# Side-chain swaps in a minibinder against Nodulation protein L

The target is Nodulation protein L: MPIKSEKQKMLSGELFNPSDSQLSDERNRTKKLCFQLNQTCPTKIELRRAIIQEIMQSESGGYIESPFNCDYGYNIKAGKNLYINHGCTILDGNQINIGDNCLIAPGVVIATVNHPHDPTIRATWLEYALPINIGNDVWIGANATICPGVTIGSNCIVAAGSLVNNDLPANTVCGGVPAKVLKNNPPQ

The starting binder: SEARRRRALRRLIYLYEENPGFSDDVADEVAKAIRSGNGEEEARAALSQKFSDEQTDRHMAFLFAD

Predicted starting complex, target first:
């Protein structure tokens, strides 16, 4: 069998070495772009959109307020009209799929990356990353944390400060630590 | 094409970072031109407002070379 690269392991959800030279170079490229975005005047909208598109390597990159940081950028797959507010961090070691018309409030963390529970394995510096799926018309409240491998259904509202460590159904208002369904959010 | 626009935008980001004569205002106008799809004529117009003809030609060649 062909030897898998560390990037192939990362994208498949297997244990991978983040110190691999290819992965390290890709993160450094993205860190430089995030640094540039974060020092670019907020009124220079077209320049900021160009930098955002280069971070995410797509024309459909949405709009992102600074400060913003992510690991790779290219794993953030967003639909139309994404808006990410100030102070968000996205650890995109695996795919983060975001539908249309999503609003991400300030200080939200979305992280695909995790470490093994066994401290002997964790001491090897290995990680794994599980994809995250976010539907259309989702509003994620300020300072919420979205954990690896979860799916948030369309038209879901995630209350501020929530810890999302399990799937959330469509058409609901959810919140808490851990987040649970609080009430229905019927389509208008 | 989308690939050509992305390449031009990447090159714009490089020029903006490495060239002190490239102001935020000029970079923003050139980015707008490239993203609009008829970008080469509009990009030249934006560059011409701040750079000499010779400098404008050099930037255009770098941004849009195949």
């Amino acid at each position: 069998m062909p030897i898998k690269s560390e990037k192939q392991k990362m994208l498949s959800g297997e244990l991978f070495n983040p110190s691999d030279s290819q992965l390290s170079d890709e993160r450094n490229r993205t860190k430089k772009l995030c640094f540039q975005l974060n020092q670019t005047c907020p009124t220079k909208i077209e320049l900021r959109r160009a930098i955002i598109q280069e971070i995410m390597q797509s024309e459909s990159g949405g709009y992102i307020e600074s400060p913003f940081n992510c690991d790779y950028g290219y794993n953030i797959k967003a639909g139309k009209n994404l808006y990410i507010n100030h102070g968000c961090t996205i650890l995109d070691g695996n795919q983060i799929n975001i539908g249309d018309n999503c609003l991400i409030a300030p200080g939200v963390v979305i992280a695909t990356v995790n470490h093994p529970h066994d401290p002997t394995i964790r001491a090897t510096w290995l990680e794994y990353a599980l994809p995250i799926n976010i539907g259309n018309d989702v509003w994620i409240g300020a300072n919420a944390t979205i954990c690896p491998g979860v799916t948030i259904g369309s038209n879901c509202i995630v209350a501020a400060g929530s810890l999302v460590n399990n799937d959330l159904p469509a058409n609901t208002v959810c919140g808490g630590v851990p987040a649970k369904v609080l009430k229905n959010n019927p389509p208008q | 094409s989308e690939a050509r626009r992305r390449r031009a935008l990447r090159r714009l980001i490089y020029l903006y970072e490495e060239n002190p004569g490239f102001s935020d205002d000029v970079a923003d106008e050139v980015a707008k031109a490239i993203r609009s799809g008829n970008g080469e004529e509009e990009a030249r117009a934006a560059l011409s407002q701040k750079f000499s003809d010779e400098q404008t030609d050099r930037h255009m060649a770098f941004l849009f070379a195949d």

Every structure and outcome here comes from computation, not from experiment.

## Step 1

What does R5K+A27Q do to the starting binder?

It is predicted to impair binding. Binder R5 originally forms a salt bridge with target E59, and A27 rests against target L47. The variant has no reliable pose, so lysine's shorter reach and glutamine's bulk are only possible causes.

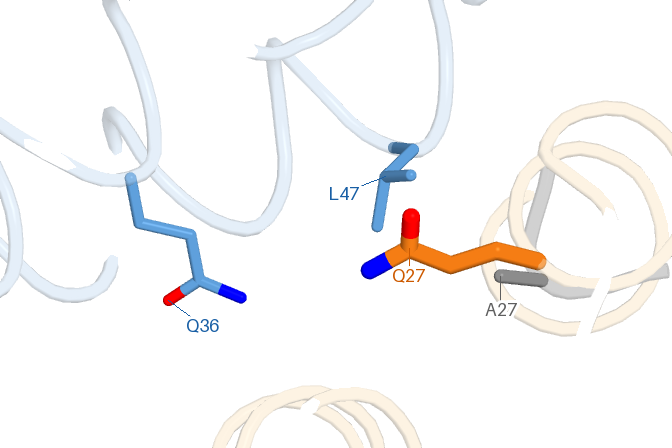
A27Q near target Q36 and L47, overlaid on the earlier pose, with the old side chain gray, the new one orange and target residues blue. Throughout, dashed lines are the polar contacts of just the one model drawn; the text counts only contacts that most of the models share.

## Step 2

How does E17R+D28S+K32V fare?

The calculation disfavors it. In the starting binder, E17 pairs with target K32, binder K32 touches target E46, and D28 hydrogen-bonds to the backbone of target I45, E46 and L47. The variant cannot be placed with confidence, but losing the D28 carboxylate may matter.

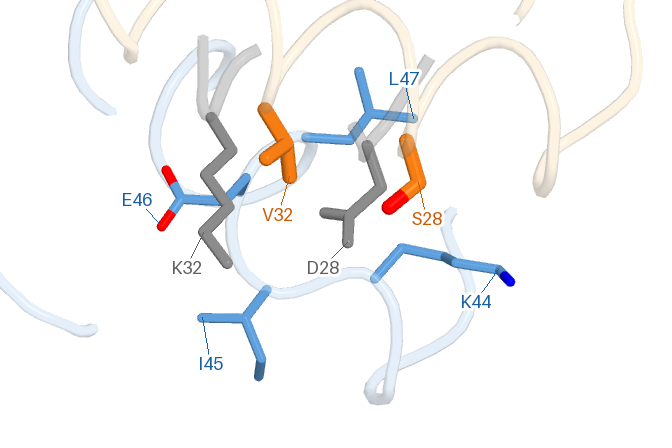
D28S and K32V beside target K44, I45, E46 and L47.

## Step 3

What follows from D25Y+D28E?

The pair is expected to reduce affinity. Tyrosine removes the charge that pairs binder D25 with target K44, while glutamate keeps the acid at 28 but lengthens it. No dependable pose emerges to separate their effects.

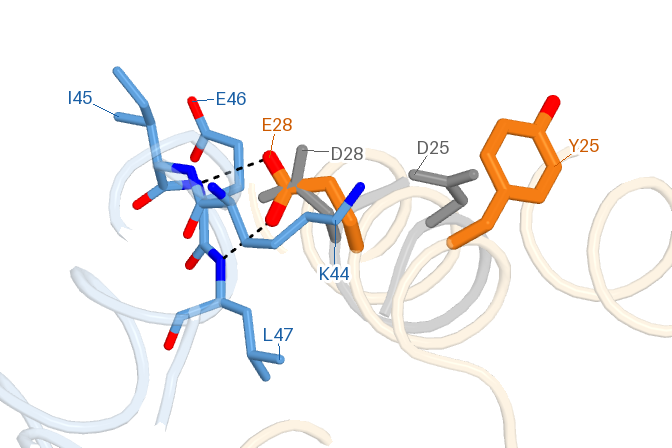
D28E and D25Y beside target K44, I45, E46 and L47.

## Step 4

How does Y16H+D24F compare with the start?

It is predicted to impair binding. Binder Y16 lies against target L47, and D24 against target K44. Histidine offers less hydrophobic surface and phenylalanine adds nonpolar bulk, though the uncertain pose leaves the cause open.

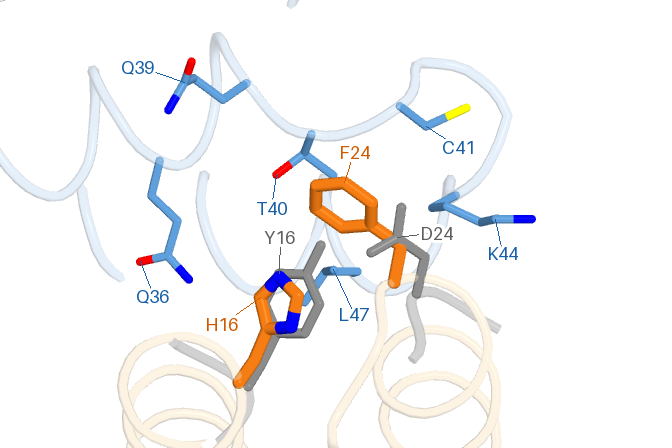
D24F and Y16H near target Q36, Q39, T40, C41, K44 and L47.

## Step 5

What happens with E2R+I13V+D24Q?

The calculation strongly favors it, and it becomes the current lead. On the binder's first helix, R2 only grazes target E59 but removes a like-charge pairing, and V13 adds target A50 to the I51 and E54 that isoleucine touched.

On the second helix, Q24 keeps target K44, adds T40 and L47, and hydrogen-bonds to the backbone of Q39 and C41, which suits its longer reach and amide donor. Binder E17 also switches its salt bridge from target K32 to R29. No single swap can be credited.

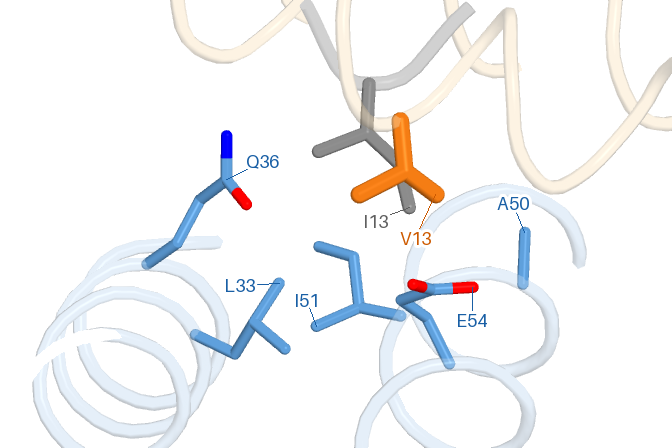
I13V among target L33, Q36, A50, I51 and E54.

## Step 6

What does R2K+E17H+D28E do to the current lead?

Predicted binding is essentially unchanged, so the lead stays. Binder K2 makes no lasting contact, and H17 gives up the salt bridge to target R29 while lying against target K32 and Q36. E28 keeps the backbone bonds to target I45, E46 and L47, suggesting that either acid can serve there.

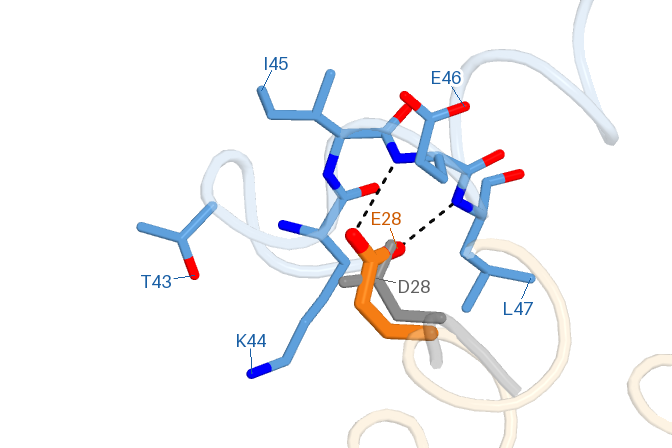
D28E beside target T43, K44, I45, E46 and L47.

## Step 7

How does the calculation treat R6E+E17D+D28L?

It strongly disfavors the trio and finds no trustworthy pose. Binder position 6 reverses the charge that paired with target E54, and position 17 shortens the acid that reached target R29. Leucine's side chain cannot make the backbone hydrogen bonds of D28. Any of these could contribute.

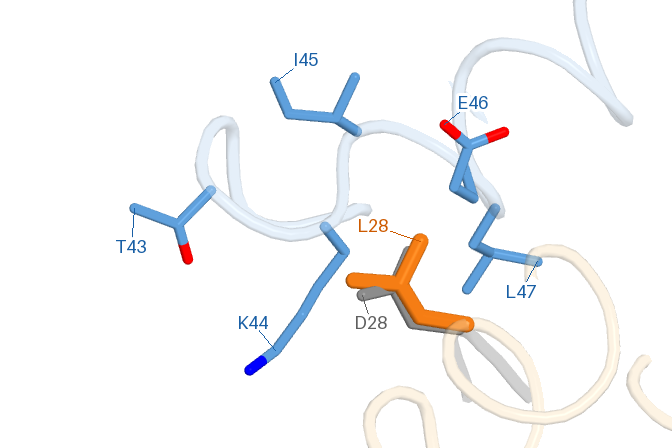
D28L overlaid on the earlier pose, near target T43, K44, I45, E46 and L47.

## Step 8

What is the effect of E17M+H59I?

The pair is predicted to improve binding and becomes the current lead. Binder M17 trades the salt bridge with target R29 for packing against target K32 and L33, and still touches Q36. A flexible hydrophobic chain plausibly suits that surface. Binder position 59 has no stable target contact before or after, but an indirect contribution remains possible.

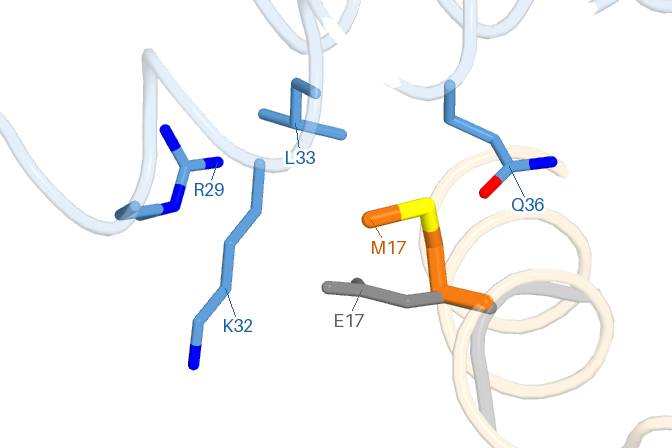
E17M beside target R29, K32, L33 and Q36.

## Step 9

Where does R6D+D25I leave the design?

It is expected to reduce affinity. Binder R6 lies against target S58 and E59 in the lead, whereas D6 puts a negative charge beside E59. Binder I25 still touches target K44 but loses the salt bridge. Both swaps appear to worsen the charge match.

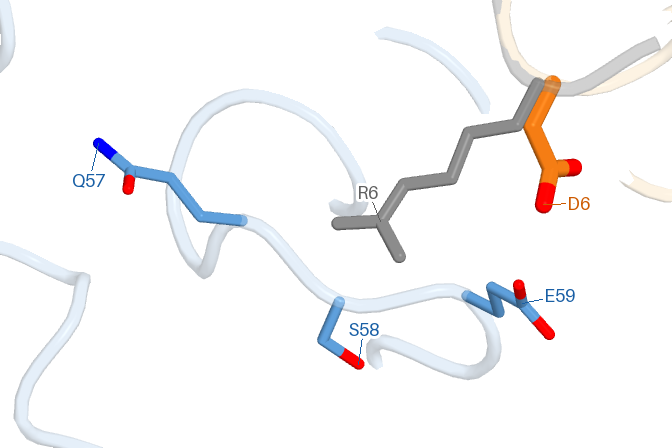
R6D near target Q57, S58 and E59.

## Step 10

How does R2H+R10K compare?

The calculation is about neutral, and the lead is kept. Binder H2 replaces arginine's current salt bridge to target E59 with a hydrogen bond, and K10 rests on target E54 as R10 does. Preserving both partners may explain the tolerance.

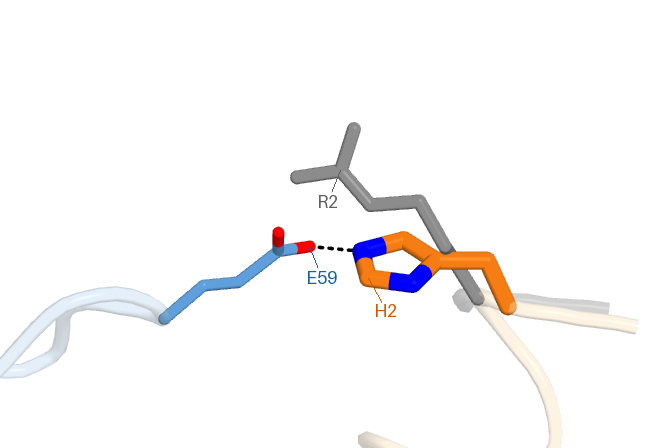
R2H beside target E59.

## Step 11

What comes of L9W+M17Y?

They are predicted to impair binding severely. Binder L9 only brushes target A50 and Q53, whereas W9 presses on both and on R49. Binder R35 loses its contacts with target R49 and Q53, perhaps crowded out by tryptophan. Y17 also lacks methionine's contact with target L33, so either ring could be responsible.

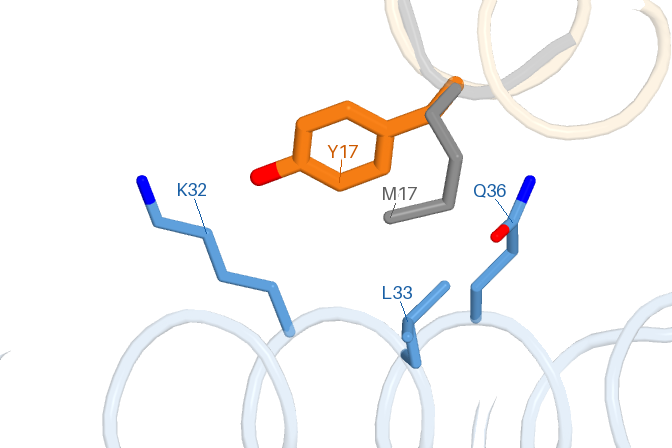
M17Y beside target K32, L33 and Q36.

## Step 12

What does L15F+K50Q change?

It is expected to enhance affinity and becomes the current lead. Neither binder position holds a target contact before or after, so direct contacts do not explain the gain. Nearby, binder Y14 gains hydrogen bonds to target R29 and E54, while Q24 leaves target L47. A subtle repositioning of the binder may be involved.

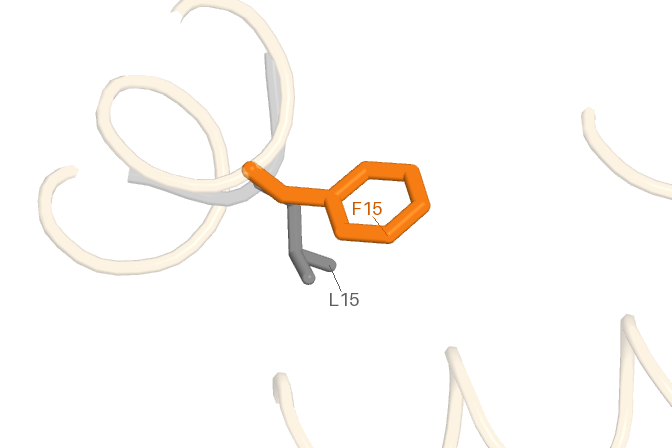
L15F, with no target residue close enough to be drawn.

## Step 13

How does V13K+Y14L fare?

It is strongly disfavored by the calculation, with no credible pose. Lysine brings a long, charged chain to where binder V13 nestles against target A50, I51 and E54. Leucine lacks the hydroxyl that links Y14 to target R29 and E54. Either could disrupt this patch.

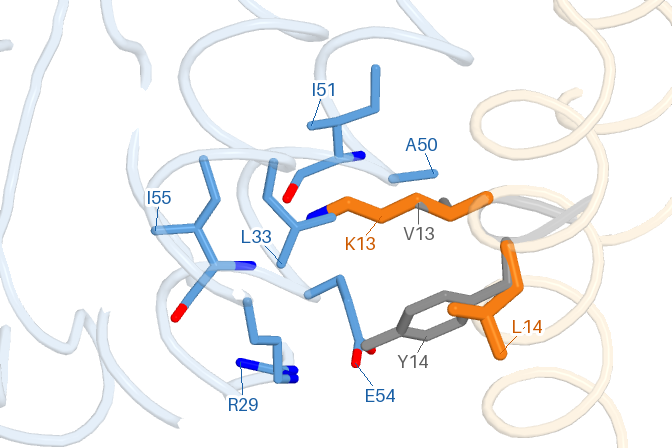
V13K and Y14L overlaid on the earlier pose, near target R29, L33, A50, I51, E54 and I55.

## Step 14

What is the result of Q24M+R35D?

The pair is predicted to impair binding. Binder M24 touches target T40, C41 and K44 but loses glutamine's backbone hydrogen bonds. Binder R35 bonds to target E46 and Q53, whereas D35 only brings a like charge near E46. Binder D28 also loses its bond to target I45. The lost polar contacts probably account for the decline.

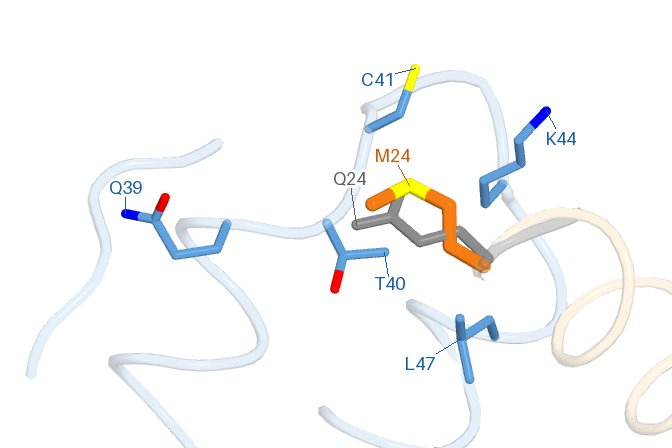
Q24M beside target Q39, T40, C41, K44 and L47.

## Step 15

What happens with Y14K+Q24D+E41K?

This set is expected to reduce affinity. Binder K14 holds none of tyrosine's contacts with target R29 and E54. D24 touches target K44 and L47 but, lacking an amide donor, loses the backbone bonds to Q39 and C41. Binder position 41 stays off the interface, and Y16 shifts its hydrogen bond from target T40 to Q36. The losses at 14 and 24 seem the likeliest causes.

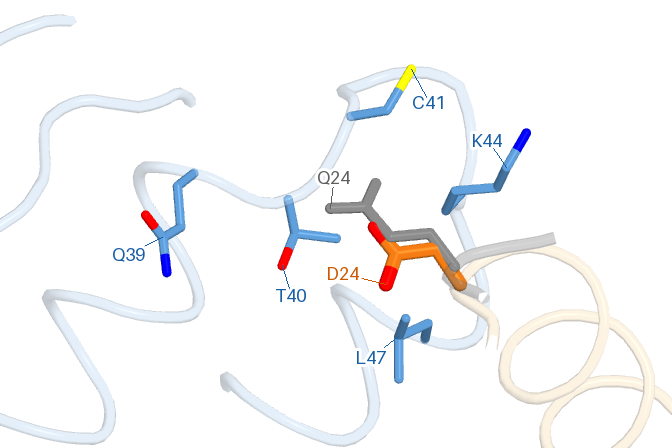
Q24D beside target Q39, T40, C41, K44 and L47.

## Step 16

How does R6V+Y14H+D28L compare with the current lead?

It is predicted to impair binding greatly, and its placement is unreliable. In the lead, binder R6 bonds to the backbone of target Q53 and pairs with E54, Y14 bridges target R29 and E54, and D28 grips the backbone from target I45 to L47. Valine and leucine have no polar side-chain groups, and histidine is shorter than tyrosine, so all three anchors may suffer.

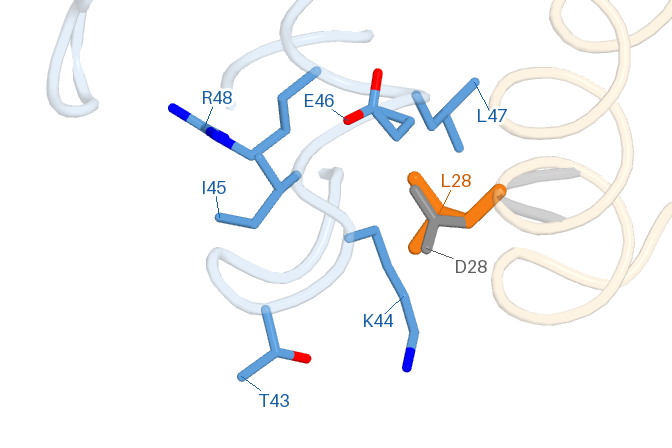
D28L overlaid on the earlier pose, near target T43, K44, I45, E46, L47 and R48.

## What the target wants

The best design comes from step 12 and carries E2R+I13V+L15F+E17M+Q24 in place of D24, together with K50Q+H59I. It has a confidently modelled interface and is strongly favored over the start.

Its sequence: SRARRRRALRRLVYFYMENPGFSQDVADEVAKAIRSGNGEEEARAALSQQFSDEQTDRIMAFLFAD

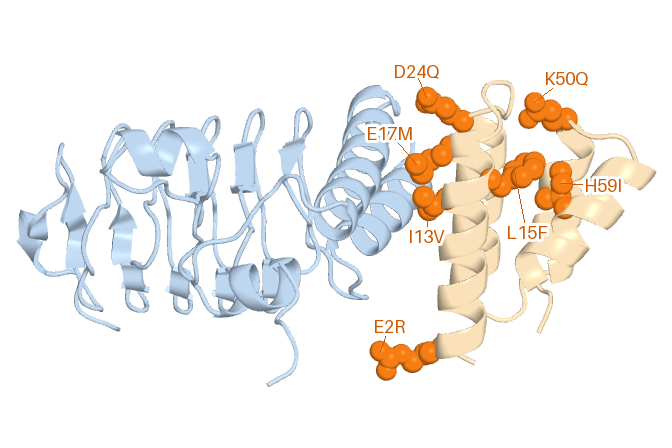
The final complex, with the target pale blue, the binder pale orange and side chains that differ from the start as orange spheres.

On the binder's first helix, the predictions favor arginine at 2, 6 and 10, facing target E54 and E59, with H2 and K10 tolerated together. They favor compact valine at 13 against target A50 and I51, and methionine at 17 against L33. Tyrosines supply hydrogen bonds, from 14 to target R29 and E54 and from 16 to T40, with Y16 also covering L47 and I51.

On the second helix, they favor glutamine at 24 for the backbone of target Q39 and C41, aspartate at 25 for K44, an acid at 28 for the backbone from I45 to L47, and arginine at 35 for E46 and Q53. Alanines at 27 and 31 sit against target L47 and E46.

The disfavored variants suggest avoiding acids at binder positions 6 and 35, large rings at 9 and 17, lysine at 13, and loss of the polar groups at 14, 24, 25 and 28. Because every step combines swaps, each single-position preference remains an inference.